The target surface in this design is a stretch of beta sheet, with loops along its edges and helices beside it. It mixes oily side chains with lysines, arginines and small polar groups, and belongs to a DUF493 domain-containing protein from Cytophagales. The sequence shown may be just one domain of that protein.

Target: MGTEEFYASLRQKLEETNQYPVMYMFKFIVPTLTNKAAEVTALFGKDANITSRQSSNGKFTSITVRLVMLSSDEIIEKYQQVGKIEGVIML

The binder is an 87-residue minibinder that lays its second and third helices against this surface.

Starting design: SKKLKKKLAKVLKKLKALLKKVKKKRSSKFSDFDSALFEYFIDEYEDFAEEFEEIEEEDEDDEDELSNLLIHAEKLIDKIEEMLEEQ

The predicted pose of the binder on its target:
């Protein structure tokens, strides 16, 4: 559950840093042994490159999604979709 | 670009210093969950540093990966600072 302040700050950083189109890297963290990873990956289509790994302590699963994004708005929309999933840490 | 590389180097140095500072503090400030998450953040720093080193060794500028690393390193700093303020 992000706030509008969080998204406004992220949008500014995306605009300052990226040129579009961009191969953007999403990174999400979920507790291991939950269905949250499947919920996150279901929000991305077949064109996304999705990898995952467990943290060294085994308590978290990191999900990395690489996908070509055409604008900061598209990136923000994906973060908003994932943000509806409780317990996901968005990095 | 050389501007992104320079900025990323500074951010990674700040992140490394922040992680060392938190690691030296007595961990009784962190819950078990936060301690485990902090260990993950150390893992992530090491990955970011390795990826940056690989980009610097190649002759190709990978602007997308440089911007990805910069964005996520800064977000990691923000998250760690947020965790410290909640103590």
């Amino acid at each position: 559950m992000g706030t509008e302040e969080f998204y406004a700050s992220l949008r500014q950083k995306l605009e300052e840093t990226n040129q579009y189109p961009v191969m953007y890297m999403f990174k999400f963290i979920v507790p291991t042994l939950t269905n949250k990873a499947a919920e996150v990956t279901a929000l991305f289509g077949k064109d996304a490159n999705i990898t995952s790994r467990q943290s060294s302590n085994g308590k978290f699963t990191s999900i990395t999604v690489r996908l070509v994004m055409l604008s900061s708005d598209e990136i923000i929309e994906k973060y908003q979709q994932v943000g509806k999933i409780e317990g996901v840490i968005m990095l | 670009s050389k501007k992104l590389k320079k900025k990323l180097a500074k951010v990674l140095k700040k992140l490394k210093a922040l992680l060392k500072k938190v690691k030296k503090k007595r961990s009784s400030k962190f819950s078990d969950f936060d301690s485990a998450l902090f260990e993950y953040f150390i893992d992530e720093y090491e990955d970011f540093a390795e990826e940056f080193e690989e980009i610097e060794e190649e002759d190709e500028d990978d602007e997308d990966e440089l911007s990805n690393l910069l964005i996520h390193a800064e977000k990691l700093i923000d998250k760690i600072e947020e965790m410290l303020e909640e103590q």

Every structure and binding outcome here is a computer prediction, and none comes from an experiment. In each round, a script mutates the best design so far, and the result is compared with that design. Mutations always refer to the binder.

Round 1 tries p.Ala36Gln in helix 2, and the score is essentially unchanged. Like alanine, glutamine rests against target Lys59 and makes a backbone hydrogen bond to Asn57. The longer side chain finds no new partner, and the starting design stays.

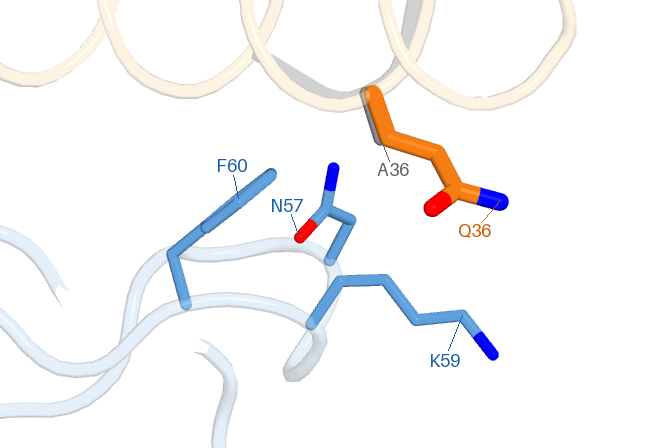
Mutation p.Ala36Gln near target Asn57, Lys59 and Phe60, with the old side chain in gray, the new one in orange and target residues in blue. Dashes in these pictures mark polar contacts in a single prediction; some don't hold up in repeat predictions, and the text doesn't count them.

Round 2 brings p.Asn68Asp + p.Glu74Arg + p.Lys75Arg to helix 3, a combination expected to hurt badly. Binder Asn68 hydrogen-bonds to the backbone of target Met23 and Met25, whereas aspartate, which lacks the amide's donor group, only leans on Met25. Arg74 gives up glutamate's contact with target Lys13, perhaps through charge repulsion. Arg75 trades a hydrogen bond with target Tyr79 for bonds to Tyr24 and the Met25 backbone. The whole binder shifts, so blame is hard to assign, and the set is dropped.

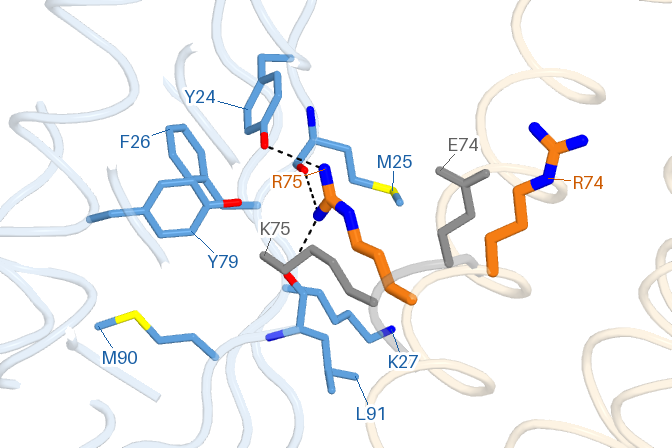
Mutations p.Lys75Arg and p.Glu74Arg, with target residues including Tyr24, Met25, Tyr79 and Leu91.

In round 3, p.His72Ala comes out about level with the starting design. The histidine, in helix 3, sits against target Met25 and Leu91 and hydrogen-bonds to both backbones, while alanine just grazes Met25. The contacts do not explain why that loss costs so little. His72 stays.

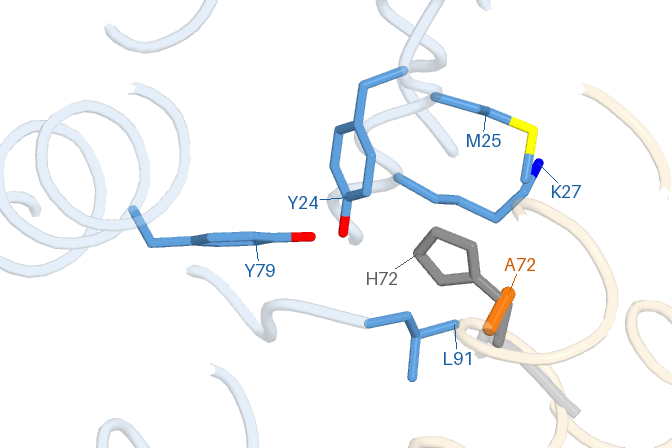
Mutation p.His72Ala beside target Met25, Lys27 and Leu91.

Round 4 combines p.Leu37Ile + p.Glu44Ser + p.Asn68His, and the result is far inferior by the score. The model cannot place this binder with confidence, so there are no new contacts to read. Leu37 had covered target Phe60 and Ile89, Glu44 had formed salt bridges with target Lys27 and Arg53, and Asn68 had gripped the backbone of a target strand. Any of these changes could be responsible, and none is kept.

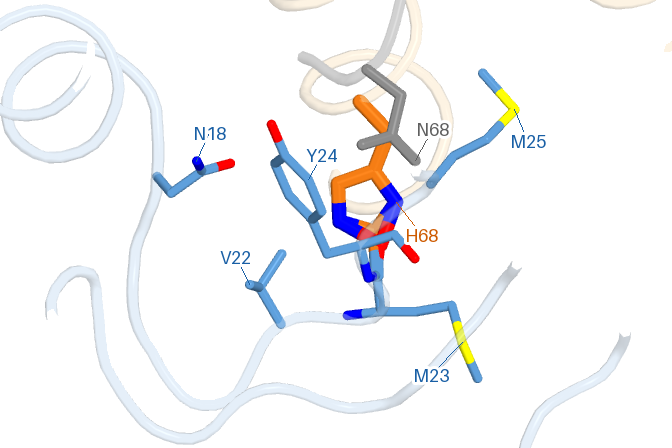
Mutation p.Asn68His near target Met23, Tyr24 and Met25.

With p.Glu44Leu in round 5, the prediction hardly moves. Leucine gives up the salt bridges from helix 2 and only brushes target Lys27, Ile29 and Leu91. Meanwhile, binder Tyr40 reaches target Phe60 and binder His72 reaches Lys27, which may compensate. The salt bridges look dispensable in this design, but with nothing gained overall, glutamate remains.

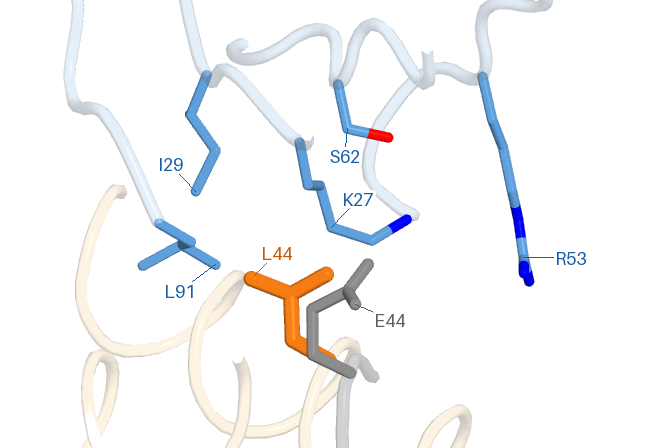
Mutation p.Glu44Leu among target Lys27, Ile29, Arg53 and Leu91.

Round 6 tests p.Asp43Phe, which is expected to hurt. From helix 2, the aspartate hydrogen-bonds to both the side chain and the backbone of target Ser56. A phenyl ring can replace neither bond and finds no lasting contact. The nearby bond between binder Ala36 and target Asn57 also goes, suggesting that the aspartate helps hold this loop. Asp43 is retained.

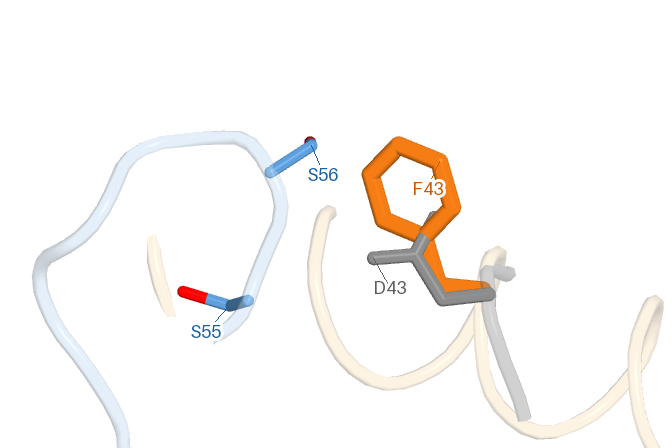
Mutation p.Asp43Phe next to target Ser55 and Ser56.

Round 7, p.Tyr40Trp + p.Asn68Tyr + p.Ile71Thr, scores far below the starting design and yields no reliable binding position. Before the change, Tyr40 lay against target Ile29, Ser55 and Ser62, hydrogen-bonding to the last, and Ile71 touched target Thr17. Larger rings at binder positions 40 and 68 may crowd the interface, though the effects cannot be separated. The set is discarded.

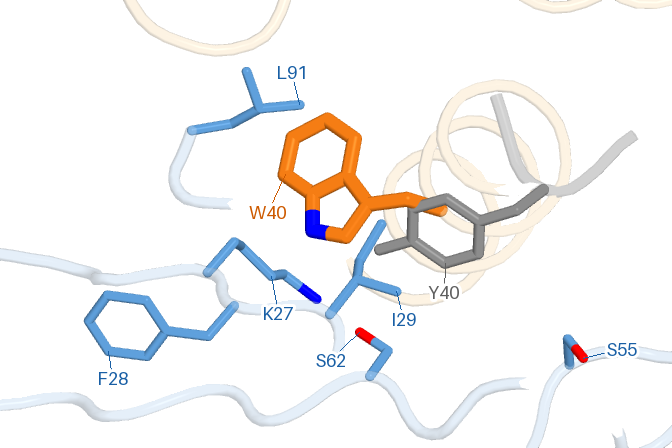
Mutation p.Tyr40Trp, with target residues including Ile29, Ser55 and Ser62.

Round 8 introduces p.Lys75Leu in helix 3, and it is expected to help. Lysine hydrogen-bonded to target Tyr79 and the backbone of Leu91. Leucine forgoes those bonds, keeps the packing against Leu91 and adds contacts with target Leu10 and Lys13. Its neighbors also close in: binder His72 meets target Phe26, and binder Leu76 and Lys79 meet Leu91. This largely oily corner probably suits a hydrocarbon side chain better than a charge. The variant becomes the best design so far.

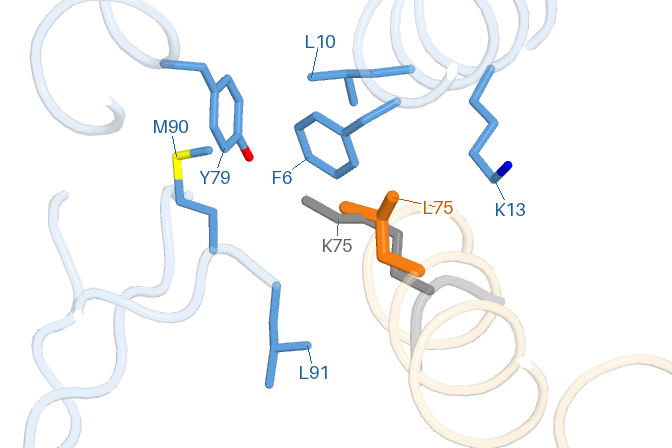
Mutation p.Lys75Leu among target Leu10, Lys13, Tyr79 and Leu91.

Built on that design, round 9's p.Phe33Ile + p.Asn68Arg + p.His72Arg is expected to hurt a great deal. The docking becomes too uncertain to interpret. The set removes the ring that touched target Phe60 and puts long, positive side chains where Asn68 and His72 bonded to the target backbone. Crowding, or repulsion from target Lys27, is plausible but unproven. All three mutations are left behind.

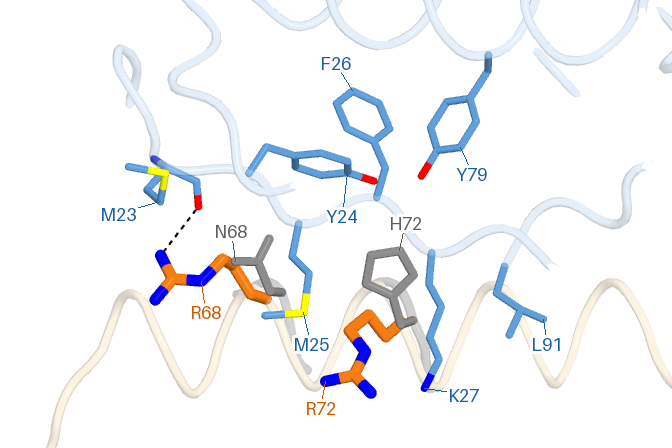
Mutations p.His72Arg and p.Asn68Arg along target Met23, Met25, Lys27 and Leu91.

Round 10 makes p.Tyr40Ala + p.Ser67Gly + p.Asn68Ser, and the design is superior by the score. Ala40 gives up tyrosine's contacts and touches target Phe60 instead. Gly67 loses a hydrogen bond to the backbone of target Thr17. Ser68 keeps asparagine's bond to the Met25 backbone, though not the one to Met23.

Elsewhere, binder Phe41 now reaches target Ile29 and Ile89, and Glu44 also meets Ile29, while a salt bridge from binder Glu65 to target Arg66 disappears. Smaller side chains may let the helices settle more snugly, but no single mutation can take the credit. All three join Leu75 in the best design so far.

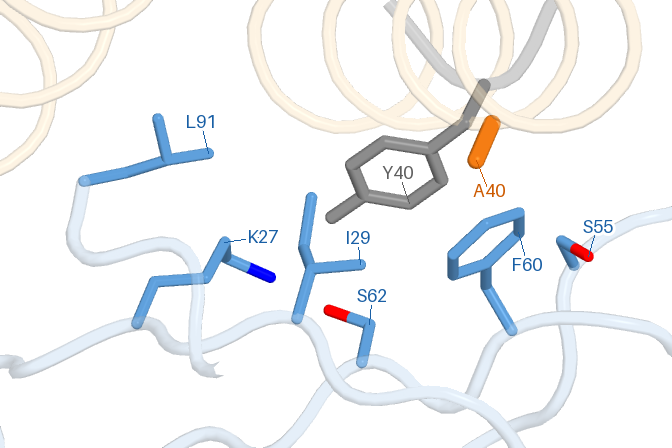
Mutation p.Tyr40Ala near target Ile29, Ser55, Phe60 and Ser62.

Round 11's p.Lys79Arg makes no real difference to the score. Both side chains reach from helix 3 to target Ile89, and arginine adds a hydrogen bond to the backbone of Met90. A bond at the interface's edge may be worth little when water can supply the same thing. Lysine stays.

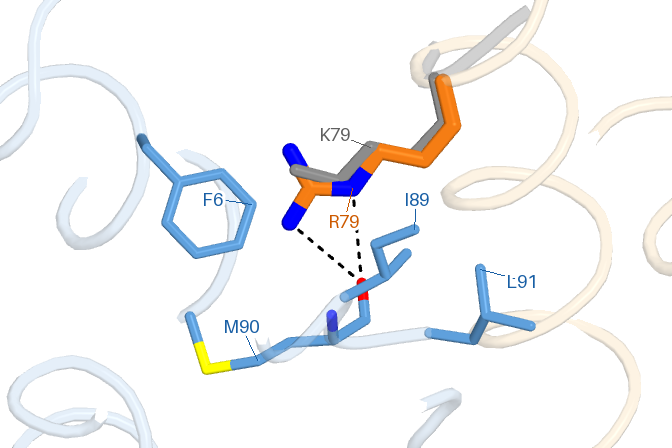
Mutation p.Lys79Arg beside target Ile89, Met90 and Leu91.

In round 12, p.Leu4Ala + p.Ala36Gly + p.Asp64Arg proves much inferior by the score. Leu4, in helix 1, had only a glancing contact with target Thr17 to lose. Gly36 keeps the bond to target Asn57 but no longer rests on Lys59. Arg64 still touches target Val22, yet loses aspartate's packing and backbone hydrogen bond at Met23, and binder Ser68 and Leu69 stop packing against Met25. The start of helix 3 seems to loosen, though the other mutations may contribute. The set is rejected.

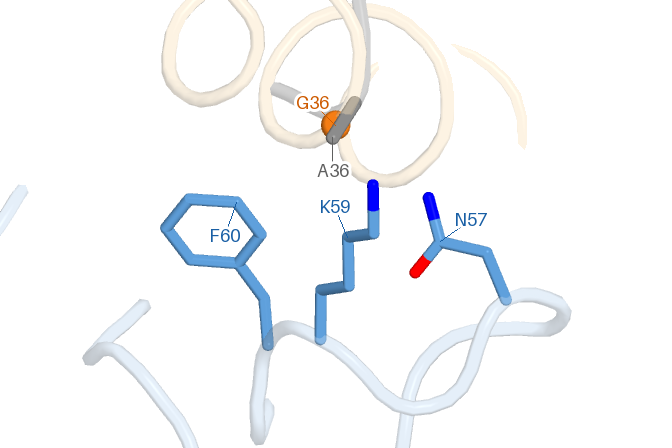
Mutation p.Ala36Gly near target Asn57, Lys59 and Phe60.

Round 13 tries p.Lys23Ala, with a neutral outcome. Neither side chain at this helix 1 position makes a persistent contact with the target, so there is little to gain or lose. The mutation is not adopted.

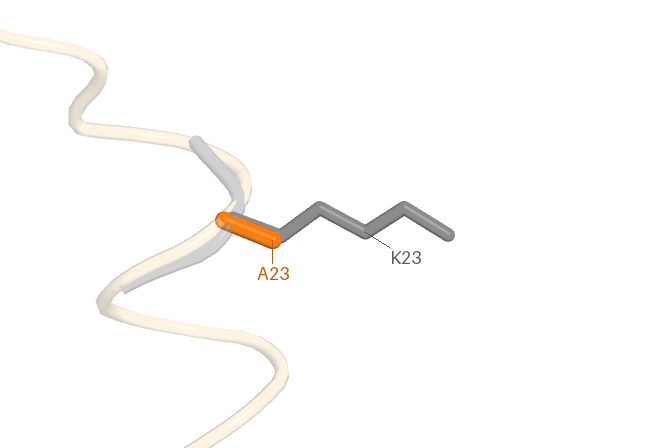
Mutation p.Lys23Ala, with no target residue close enough to draw.

Round 14 makes the substitution p.Asp64Asn, which is expected to hurt. Asparagine has nearly the shape of aspartate, but it retains only the contact with target Val22. The hydrogen bond to the Met23 backbone goes, along with binder Ser68's bond to Met25 and Leu69's packing there. A charged carboxylate is the stronger hydrogen-bond acceptor, which may be what this strand needs. Aspartate stays.

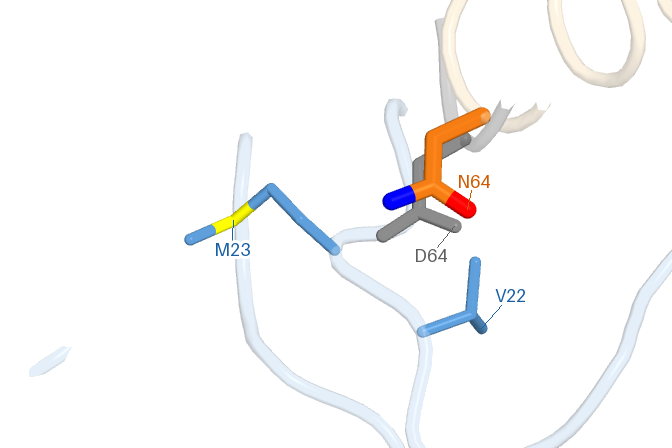
Mutation p.Asp64Asn beside target Val22 and Met23.

At the same position, round 15's p.Asp64Phe is far inferior by the score. The ring touches target Val22 but cannot hydrogen-bond to Met23, and binder Leu69 again leaves Met25. A restored salt bridge between binder Glu65 and target Arg66 does not make up for it. All three replacements of Asp64 lose the same backbone bond, which points to that bond as an anchor. The best design so far stands.

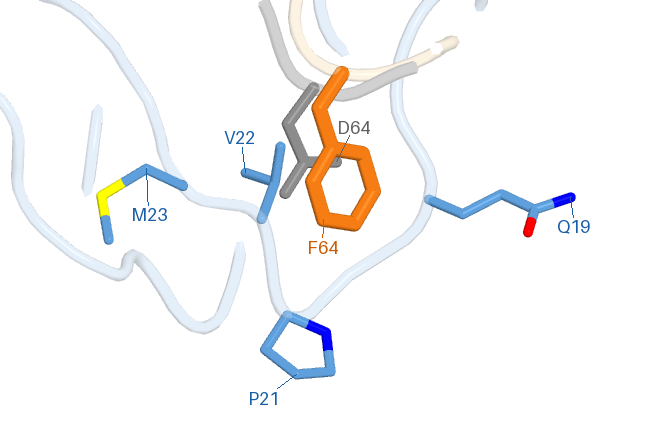
Mutation p.Asp64Phe near target Gln19, Pro21, Val22 and Met23.

Round 16, p.Glu74Met, is roughly a tie. Methionine lies against target Lys13 just as glutamate does, and binder Ile71 picks up a contact there too. The negative charge appears unnecessary at this spot on helix 3, but with no clear benefit the mutation is set aside.

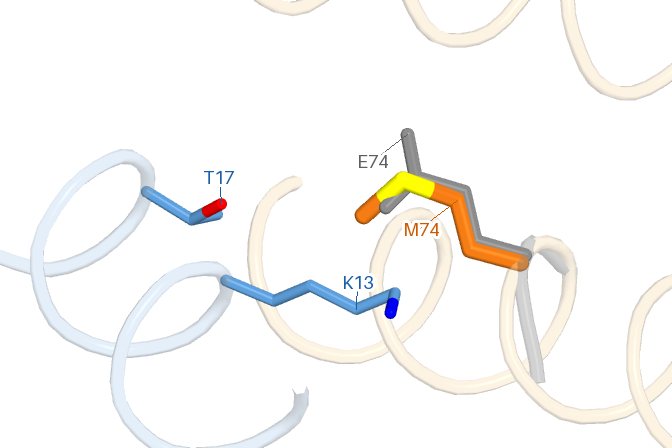
Mutation p.Glu74Met next to target Lys13 and Thr17.

Round 17 tests p.Leu76Ala, and the design is inferior by the score. Leucine reaches from helix 3 to pack against target Leu91, which alanine scarcely touches. Binder Phe41 and Glu44 gain contacts with Leu91, but Leu69 loses Met25. The leucine's bulk probably helps fill this hydrophobic patch, and it is kept.

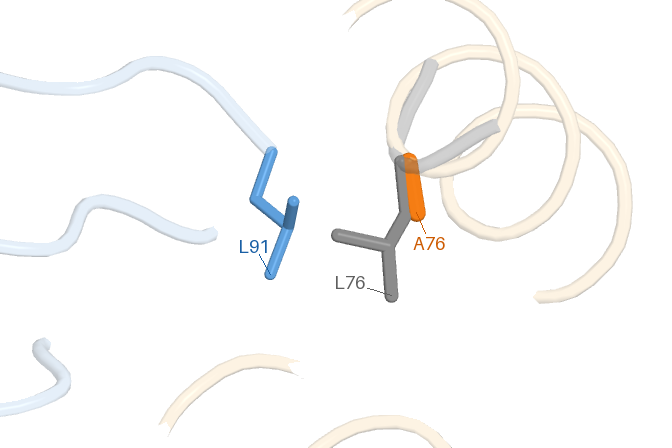
Mutation p.Leu76Ala beside target Leu91.

Round 18 applies p.Phe41Asp + p.Leu70Ile + p.Leu76Met and is expected to hurt severely. Met76 preserves the packing on target Leu91, and Ile70 loses only a faint touch on Thr17. Asp41, however, puts a charge where a ring covered target Ile29 and Ile89, and helix 2 also loses its bonds to Asn57 and Ala40's contact with Phe60. That makes Asp41 the likeliest cause, although it is not tested alone. None of the three is carried forward.

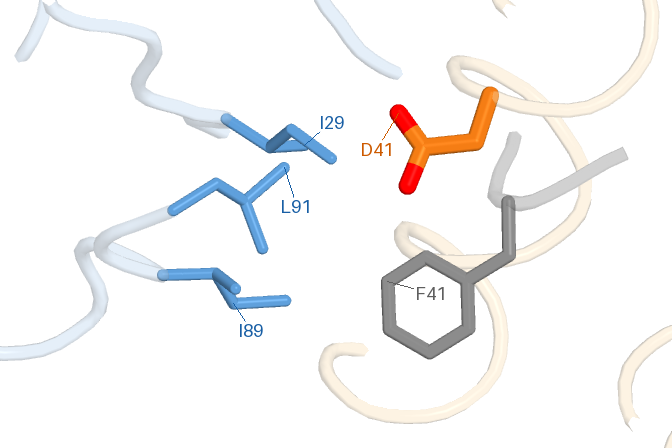
Mutation p.Phe41Asp near target Ile29, Ile89 and Leu91.

The best design overall is the one from round 10, carrying p.Tyr40Ala + p.Ser67Gly + p.Asn68Ser + p.Lys75Leu. It is far superior to the starting design by the score, and its interface is predicted with confidence.

Final design: SKKLKKKLAKVLKKLKALLKKVKKKRSSKFSDFDSALFEAFIDEYEDFAEEFEEIEEEDEDDEDELGSLLIHAELLIDKIEEMLEEQ

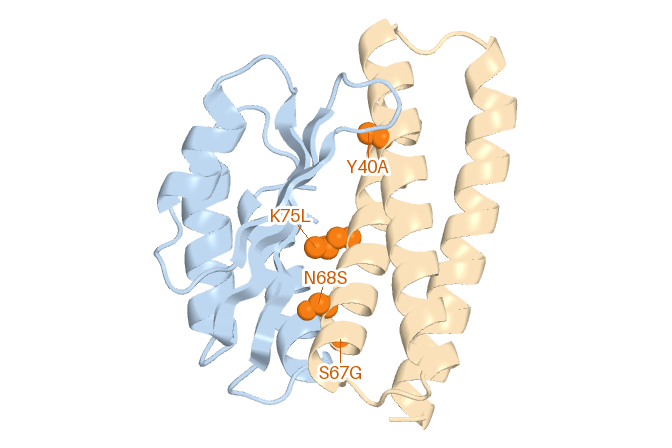
The whole final complex, with the target in pale blue, the binder in pale orange and the side chains that differ from the start as orange spheres.

For this target, the predictions favor a hydrophobic center held between polar anchors. On binder helix 2, Phe33, Leu37 and Phe41 cover the patch formed by target Phe60, Ile29 and Ile89. On helix 3, leucines at 75 and 76 pack against target Leu91, where leucine outperforms lysine at 75 and alanine at 76. The best-supported anchors are two binder aspartates: Asp43, bonded to target Ser56, and Asp64, bonded to the backbone of target Met23.

Small side chains at binder positions 40, 67 and 68 are favored as a group, with Ser68 still bonding to target Met25. Binder Glu44 and His72 look well connected, yet each can be replaced in the starting design at little predicted cost. Positions 36, 74 and 79 tolerate the single substitutions tried without benefiting.

The predictions argue most directly against replacing either anchoring aspartate or trimming Leu76. They also suggest avoiding a charge at 41 and bulky or charged side chains at 68, though that evidence comes only from combined mutations.